Biochemist: A phenylalanine on a strand of the bacterial RNA-binding protein Hfq marks this site, alongside a helix. We start with a nanobody, numbered sequentially along its chain.

Target: MEQNNQAILQDQLLSKAMEENKPVTVYLTRGNRITGYVKSFDRFCILLEVNGEEQLIFKHAVSTVVPQR

Starting nanobody: QVQLVESGGGSVQAGGSLRLSCAASGRTSNLGSMAWFRQAPGKERENVAVIVLSLGTTYYAESVKGRFTISRDNAKNTVYLQMNSLKPEDTAVYYCAAMYGLPDSLDVSPYIKYWGQGTQVTVSS

The two are predicted to dock like this:
Amino acid sequence: MEQNNQAILQDQLLSKAMEENKPVTVYLTRGNRITGYVKSFDRFCILLEVNGEEQLIFKHAVSTVVPQR
Amino acid sequence: QVQLVESGGGSVQAGGSLRLSCAASGRTSNLGSMAWFRQAPGKERENVAVIVLSLGTTYYAESVKGRFTISRDNAKNTVYLQMNSLKPEDTAVYYCAAMYGLPDSLDVSPYIKYWGQGTQVTVSS
């Protein structure tokens, strides 16, 4: 059965950041960026913790995700 | 990291029941889901059931629907597989698995980060 390779790579990167307890920087298509810890994700969304507060980011608004180190 | 330990395997006659347990330890707070897989001799490992830990949502392989129930006790970081109406073809090593993220289907194999060592289930006719 074929799988969506883009979705697999996205989720594996997020999973690795969670496993390593390292923050990610999420660049939005509007040009701003958000850095925080991934708390959860599903097919459509990333839940980040930024300075103790949760932010829900919709993946369709994301251009780039950069894990720290 | 996360360690997964299965228990509850054994031998049973066809038509019988077994309950498997999988205890997770270590840094478990951000795990998104846990699953049971099984592997019969000479066959590929197959997903049996998935549970989304925060929501309690479950997914099952067609071959076990109506007979197997996956459940969780989040306070104990433990998931269970209640296996009823067992058949000889359910004979396999059963593995607990865990991943981050919240799946919406049974198709989670590429996302599994942690595996248990397995527990044998043998169903005799």

How do they meet?

Structural biologist: The binder's CDR3 spans the target's helix, from I8 to E19, and reaches F41 and R43. CDR1 meets the target around M18 and N21. All structures and outcomes here are computed predictions, and real binding may differ. We compare each mutant with the template, the best design so far.

Biochemist: What do V108->I and K113->G do in the binder's CDR3?

Structural biologist: They are predicted to be severely damaging, leaving no reliable pose. V108 has no lasting contact, but K113 rests against target S15 and forms a salt bridge with E19. Glycine can do neither, a plausible cause, though V108->I may contribute.

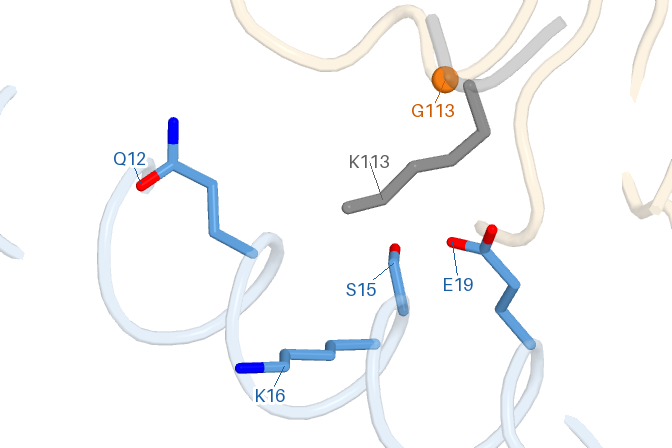
K113->G near target S15 and E19, with the old side chain gray, the new orange and target residues blue. Dashes in these pictures mark polar contacts in a single prediction; the text goes by what most predictions agree on, which may be fewer bonds.

Biochemist: And G101->Y with S109->E, also in CDR3?

Structural biologist: This mutant outperforms in silico and becomes the template. G101 only grazes target F41, whereas tyrosine packs against F41 and D42. Binder L102 gains packing on S40 and F41, while P110 loses a backbone hydrogen bond to Q12. Position 109 makes no steady contact either way, and neither change can be credited separately.

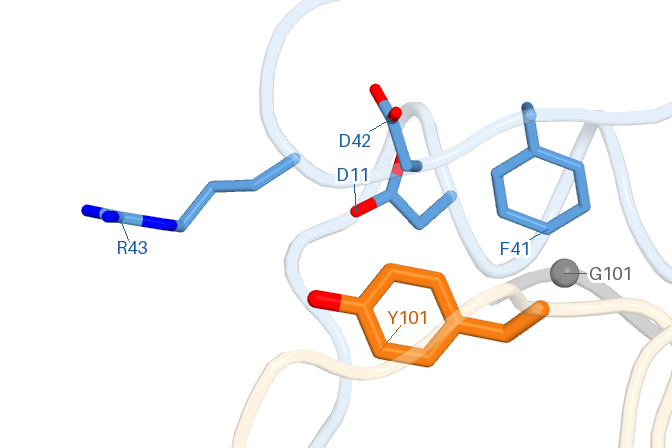
G101->Y near target F41 and D42.

Biochemist: How about L102->F with D104->G?

Structural biologist: The model finds this mutant far less likely to bind and cannot place it confidently. L102 lies against target S40, F41 and D42, hydrogen-bonding backbone to backbone with F41, while D104 forms a salt bridge with R43. Extra bulk, lost charge or both could be responsible.

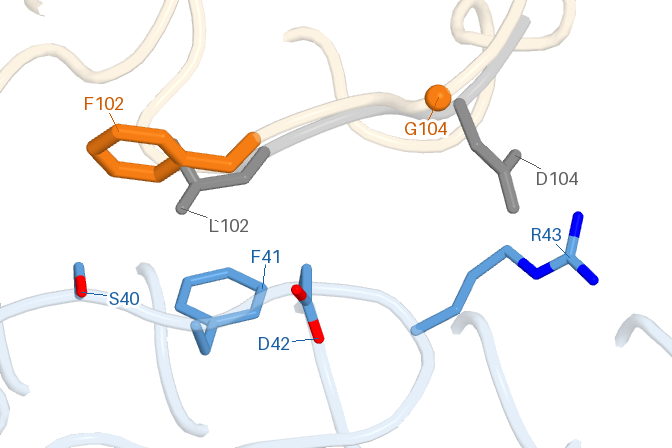
L102->F and D104->G near target F41 and R43.

Biochemist: What about Y100->S and Y111->H?

Structural biologist: The pair underperforms badly in silico, with no dependable pose. Both tyrosines lie on the target's helix, Y100 against M18 and E19, and Y111 against D11. Smaller, polar replacements probably cover it poorly.

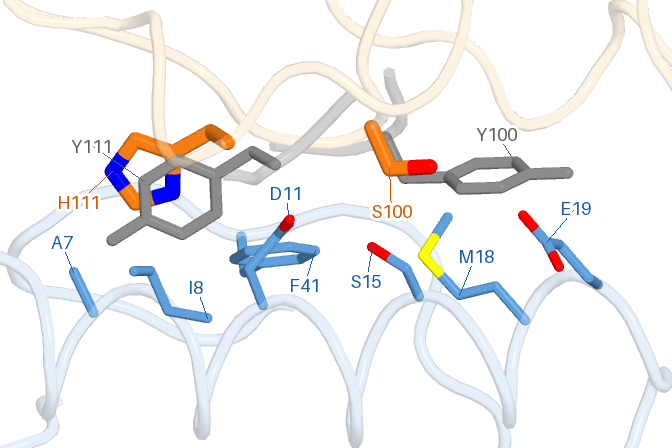
Y100->S and Y111->H near target D11, M18 and E19.

Biochemist: And Y100->V with Y111->D?

Structural biologist: These are predicted to destabilize the complex greatly, and the placement is again uncertain. Valine lacks the ring's reach toward target M18, and aspartate would bring negative charge near D11. Either could matter.

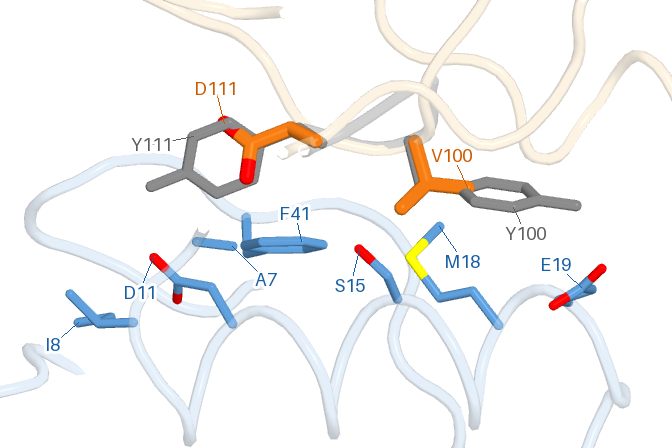
Y100->V and Y111->D, laid onto the template's pose, near target D11 and M18.

Biochemist: What does Y111->F do alone?

Structural biologist: It is predicted to be advantageous, giving us a new template. Where tyrosine packs on target D11, phenylalanine also reaches A7 and I8. Shedding the hydroxyl probably lets the ring settle against these nonpolar side chains. Binder K113 also switches its salt bridge from E19 to D11.

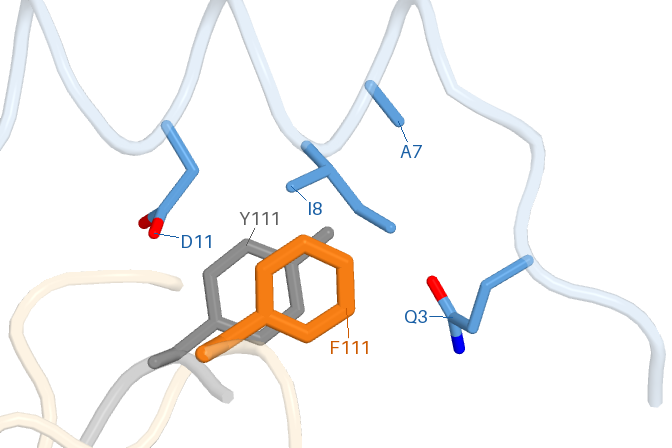
Y111->F near target A7, I8 and D11.

Biochemist: How do R27->N in CDR1 and L102->N fare?

Structural biologist: They are predicted to be tolerated, without gain, so the template stays. R27's hydrogen bond to the backbone of target E19 gives way to a faint touch. N102 loses the packing on S40 and F41, but keeps the D42 contact and backbone pairing, and adds a hydrogen bond to F41's backbone, which may compensate.

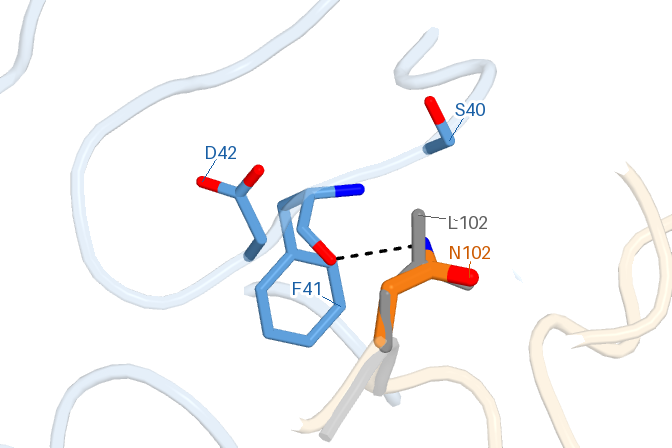
L102->N near target S40, F41 and D42.

Biochemist: What if we revert with Y101->G?

Structural biologist: It makes little difference in silico, and the template keeps tyrosine. Packing on target F41 and D42 shrinks to glancing contact with D11 and F41. The ring therefore looks dispensable here, despite appearing in an earlier improvement.

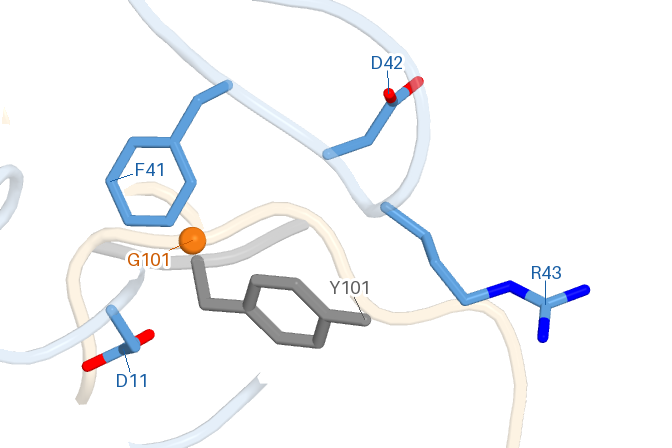
Y101->G near target D11, F41 and D42.

Biochemist: What about R27->S with S105->R in CDR3?

Structural biologist: Binding becomes much less likely, by the model. S27 loses the bond to target E19, and binder K113 swings back from D11 to E19. Position 105, which only brushes M1 as serine, now puts positive charge near target R43. Since the mutant with N27 tolerates losing that bond, repulsion is the likelier cause.

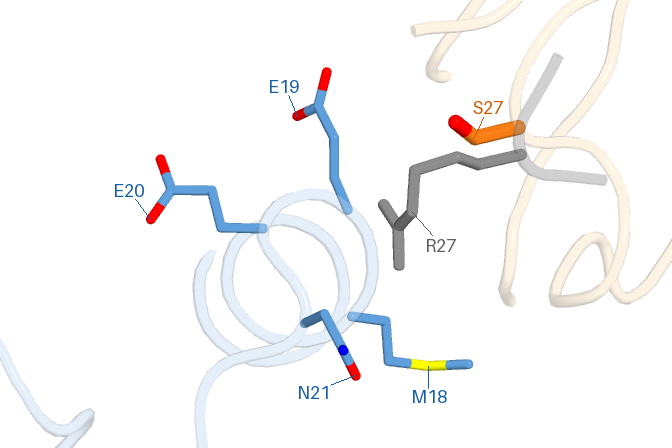
R27->S near target E19 and N21.

Biochemist: And Y101->N with F111->L?

Structural biologist: The prediction is strongly damaging. N101 keeps target F41 but loses D42, while L111 packs on D11 and Q12, giving up A7 and I8. Binder K113 trades D11 for E19, and Y114 loses a hydrogen bond to E19. As position 101 tolerates glycine, I suspect the missing ring at 111.

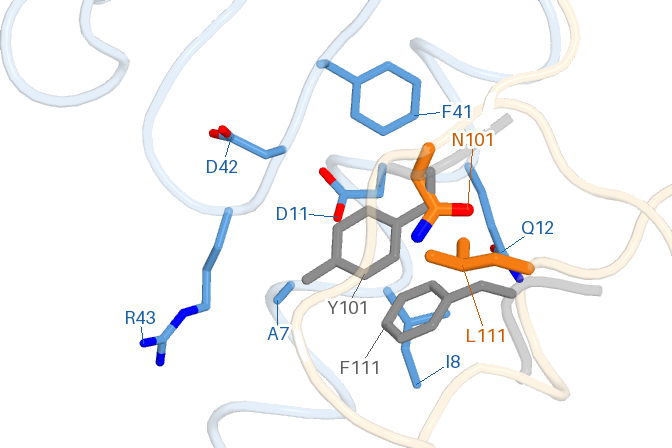
F111->L and Y101->N near target A7, I8, D11 and F41.

Biochemist: What happens with D104->Y and D107->W in CDR3?

Structural biologist: The mutant underperforms by a wide margin in silico, without a trustworthy pose. D104 pairs with target R43, and D107 packs on M1. Bulky neutral rings forfeit the salt bridge and might also crowd the interface.

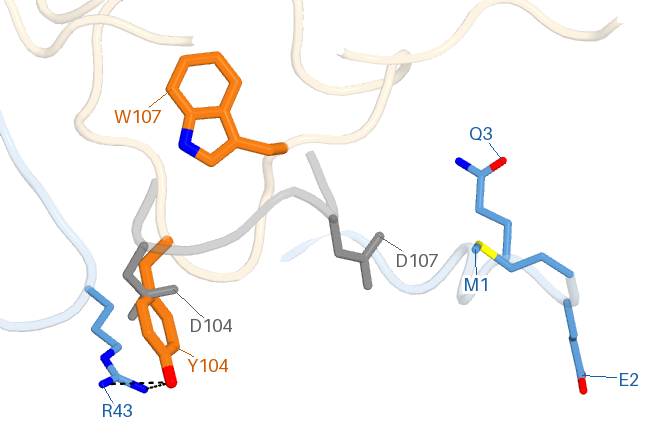
D104->Y and D107->W near target M1 and R43.

Biochemist: And M99->T with L102->A?

Structural biologist: They are predicted to destabilize the complex severely, and no convincing arrangement emerges. Alanine offers neither leucine's packing around target F41 nor asparagine's extra hydrogen bond. M99 has no stable target contact, but might support CDR3's shape.

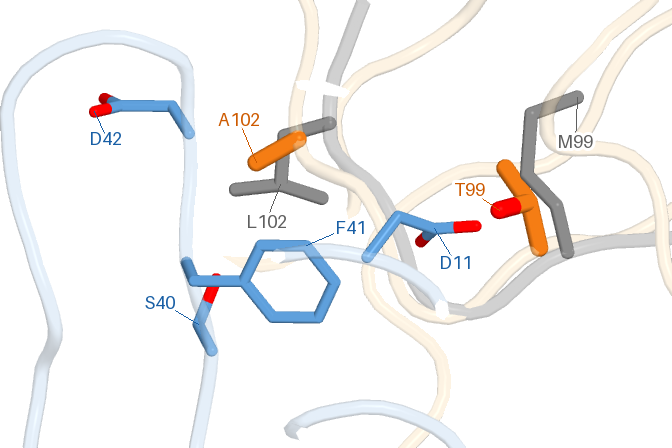
L102->A and M99->T near target S40, F41 and D42.

Biochemist: How about R27->W with P110->L?

Structural biologist: These are predicted to be tolerated, leaving the template unchanged. L110 packs on target I8, as proline does. W27 loses the E19 bond and binder N30 leaves M18, but CDR1 seems to compensate: T28 hydrogen-bonds to E19's backbone, and S29 packs on M18 and bonds to its backbone.

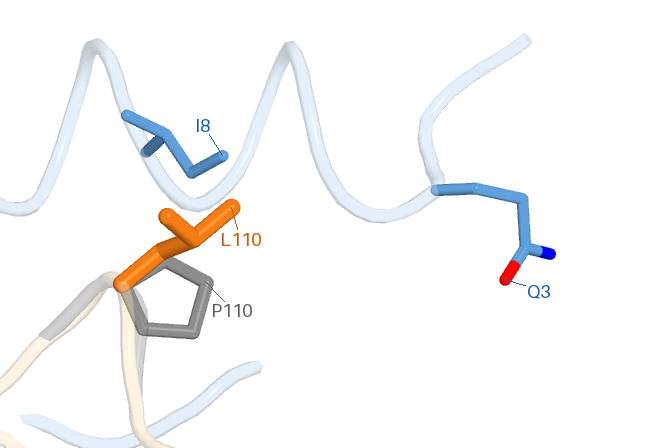
P110->L near target Q3 and I8.

Biochemist: What do Y100->F and S105->Y give?

Structural biologist: A mutant that is far less likely to bind, by the model. F100 packs on target S15, M18 and E19 just as tyrosine does, and Y105 trades a light touch on M1 for a hydrogen bond to N4. These contacts do not explain the drop.

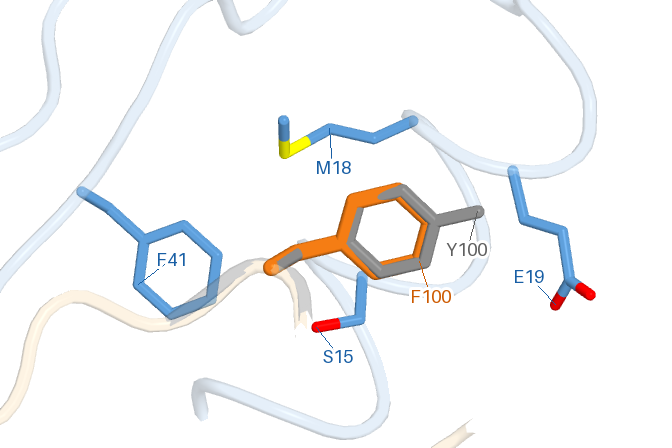
Y100->F near target S15, M18 and E19.

Biochemist: And Y101->W with P110->T?

Structural biologist: Together they underperform heavily in silico. W101 keeps target F41 and D42 and adds a hydrogen bond to D11, but T110 hardly reaches I8. Binder F111 loses A7, and K113 its salt bridge with D11. Either change could be loosening the hold on the helix.

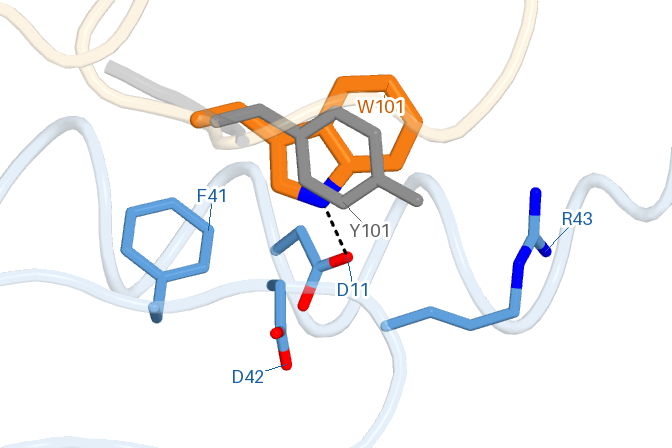
Y101->W near target D11, F41 and D42.

Biochemist: What does L102->V do by itself?

Structural biologist: It is predicted to be damaging. Valine keeps the backbone pairing and the packing on target F41 and D42, but loses S40. Binder F111 also loses A7, and K113 shifts from D11 to E19. Asparagine is tolerated without S40, so valine's branching close to the backbone may be the trouble.

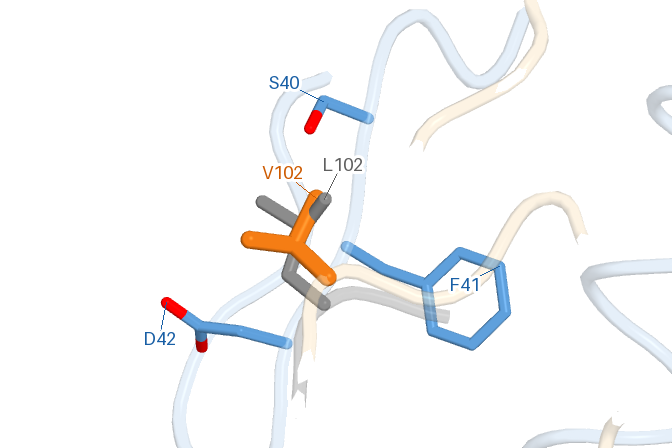
L102->V near target S40, F41 and D42.

Biochemist: And Y101->G with K113->R?

Structural biologist: This pair is predicted to stabilize the complex and becomes the template. G101 gives up its packing, just skimming target D11 and F41. Where lysine pairs with D11, R113 packs on S15 and forms a salt bridge with E19. Binder R27 gains a hydrogen bond to M18's backbone. Y101->G alone is neutral, so arginine probably supplies the gain. Lysine also reaches E19 in weaker mutants, suggesting that arginine's length and broad charged group matter.

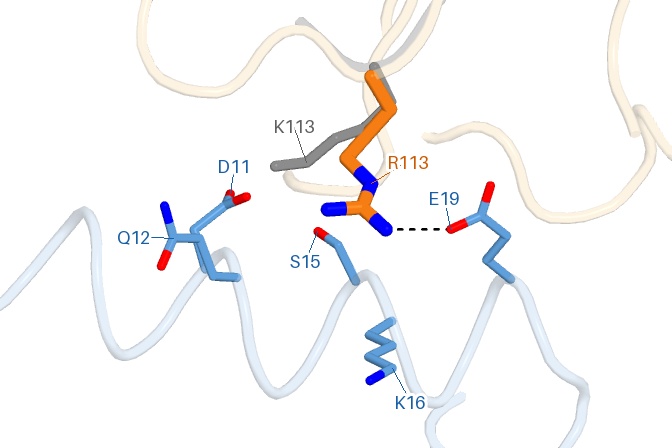
K113->R near target D11, S15 and E19.

Biochemist: Which design is best overall?

Structural biologist: That one, carrying S109->E, Y111->F and K113->R, with glycine restored at 101. It far outperforms the start in silico and has a confidently predicted interface.

Final nanobody: QVQLVESGGGSVQAGGSLRLSCAASGRTSNLGSMAWFRQAPGKERENVAVIVLSLGTTYYAESVKGRFTISRDNAKNTVYLQMNSLKPEDTAVYYCAAMYGLPDSLDVEPFIRYWGQGTQVTVSS

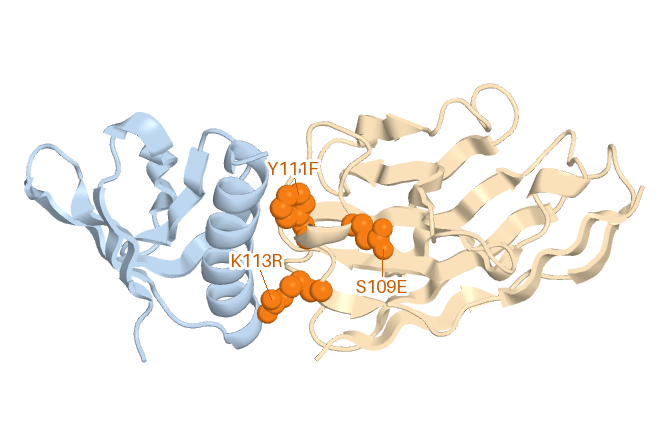
The final complex, with the target pale blue, the binder pale orange and side chains differing from the start as orange spheres.

Biochemist: So what does this target want from a binder?

Structural biologist: Along the target's helix, the predictions favor phenylalanine at binder position 111 against A7, I8 and D11, proline or leucine at 110 against I8, and arginine at 113 beside S15 and E19. They also favor keeping Y100 over M18 and D104 opposite R43, although both are only replaced alongside other changes. Position 102 should pair its backbone with target F41, carrying leucine or perhaps asparagine. Position 101 needs no side chain, and CDR1 seems adaptable.

They disfavor valine at 102 and, less certainly because the changes are paired, alanine or phenylalanine there, losing the rings at 100 and 111, removing the charges at 104 and 113, and placing positive charge near target R43.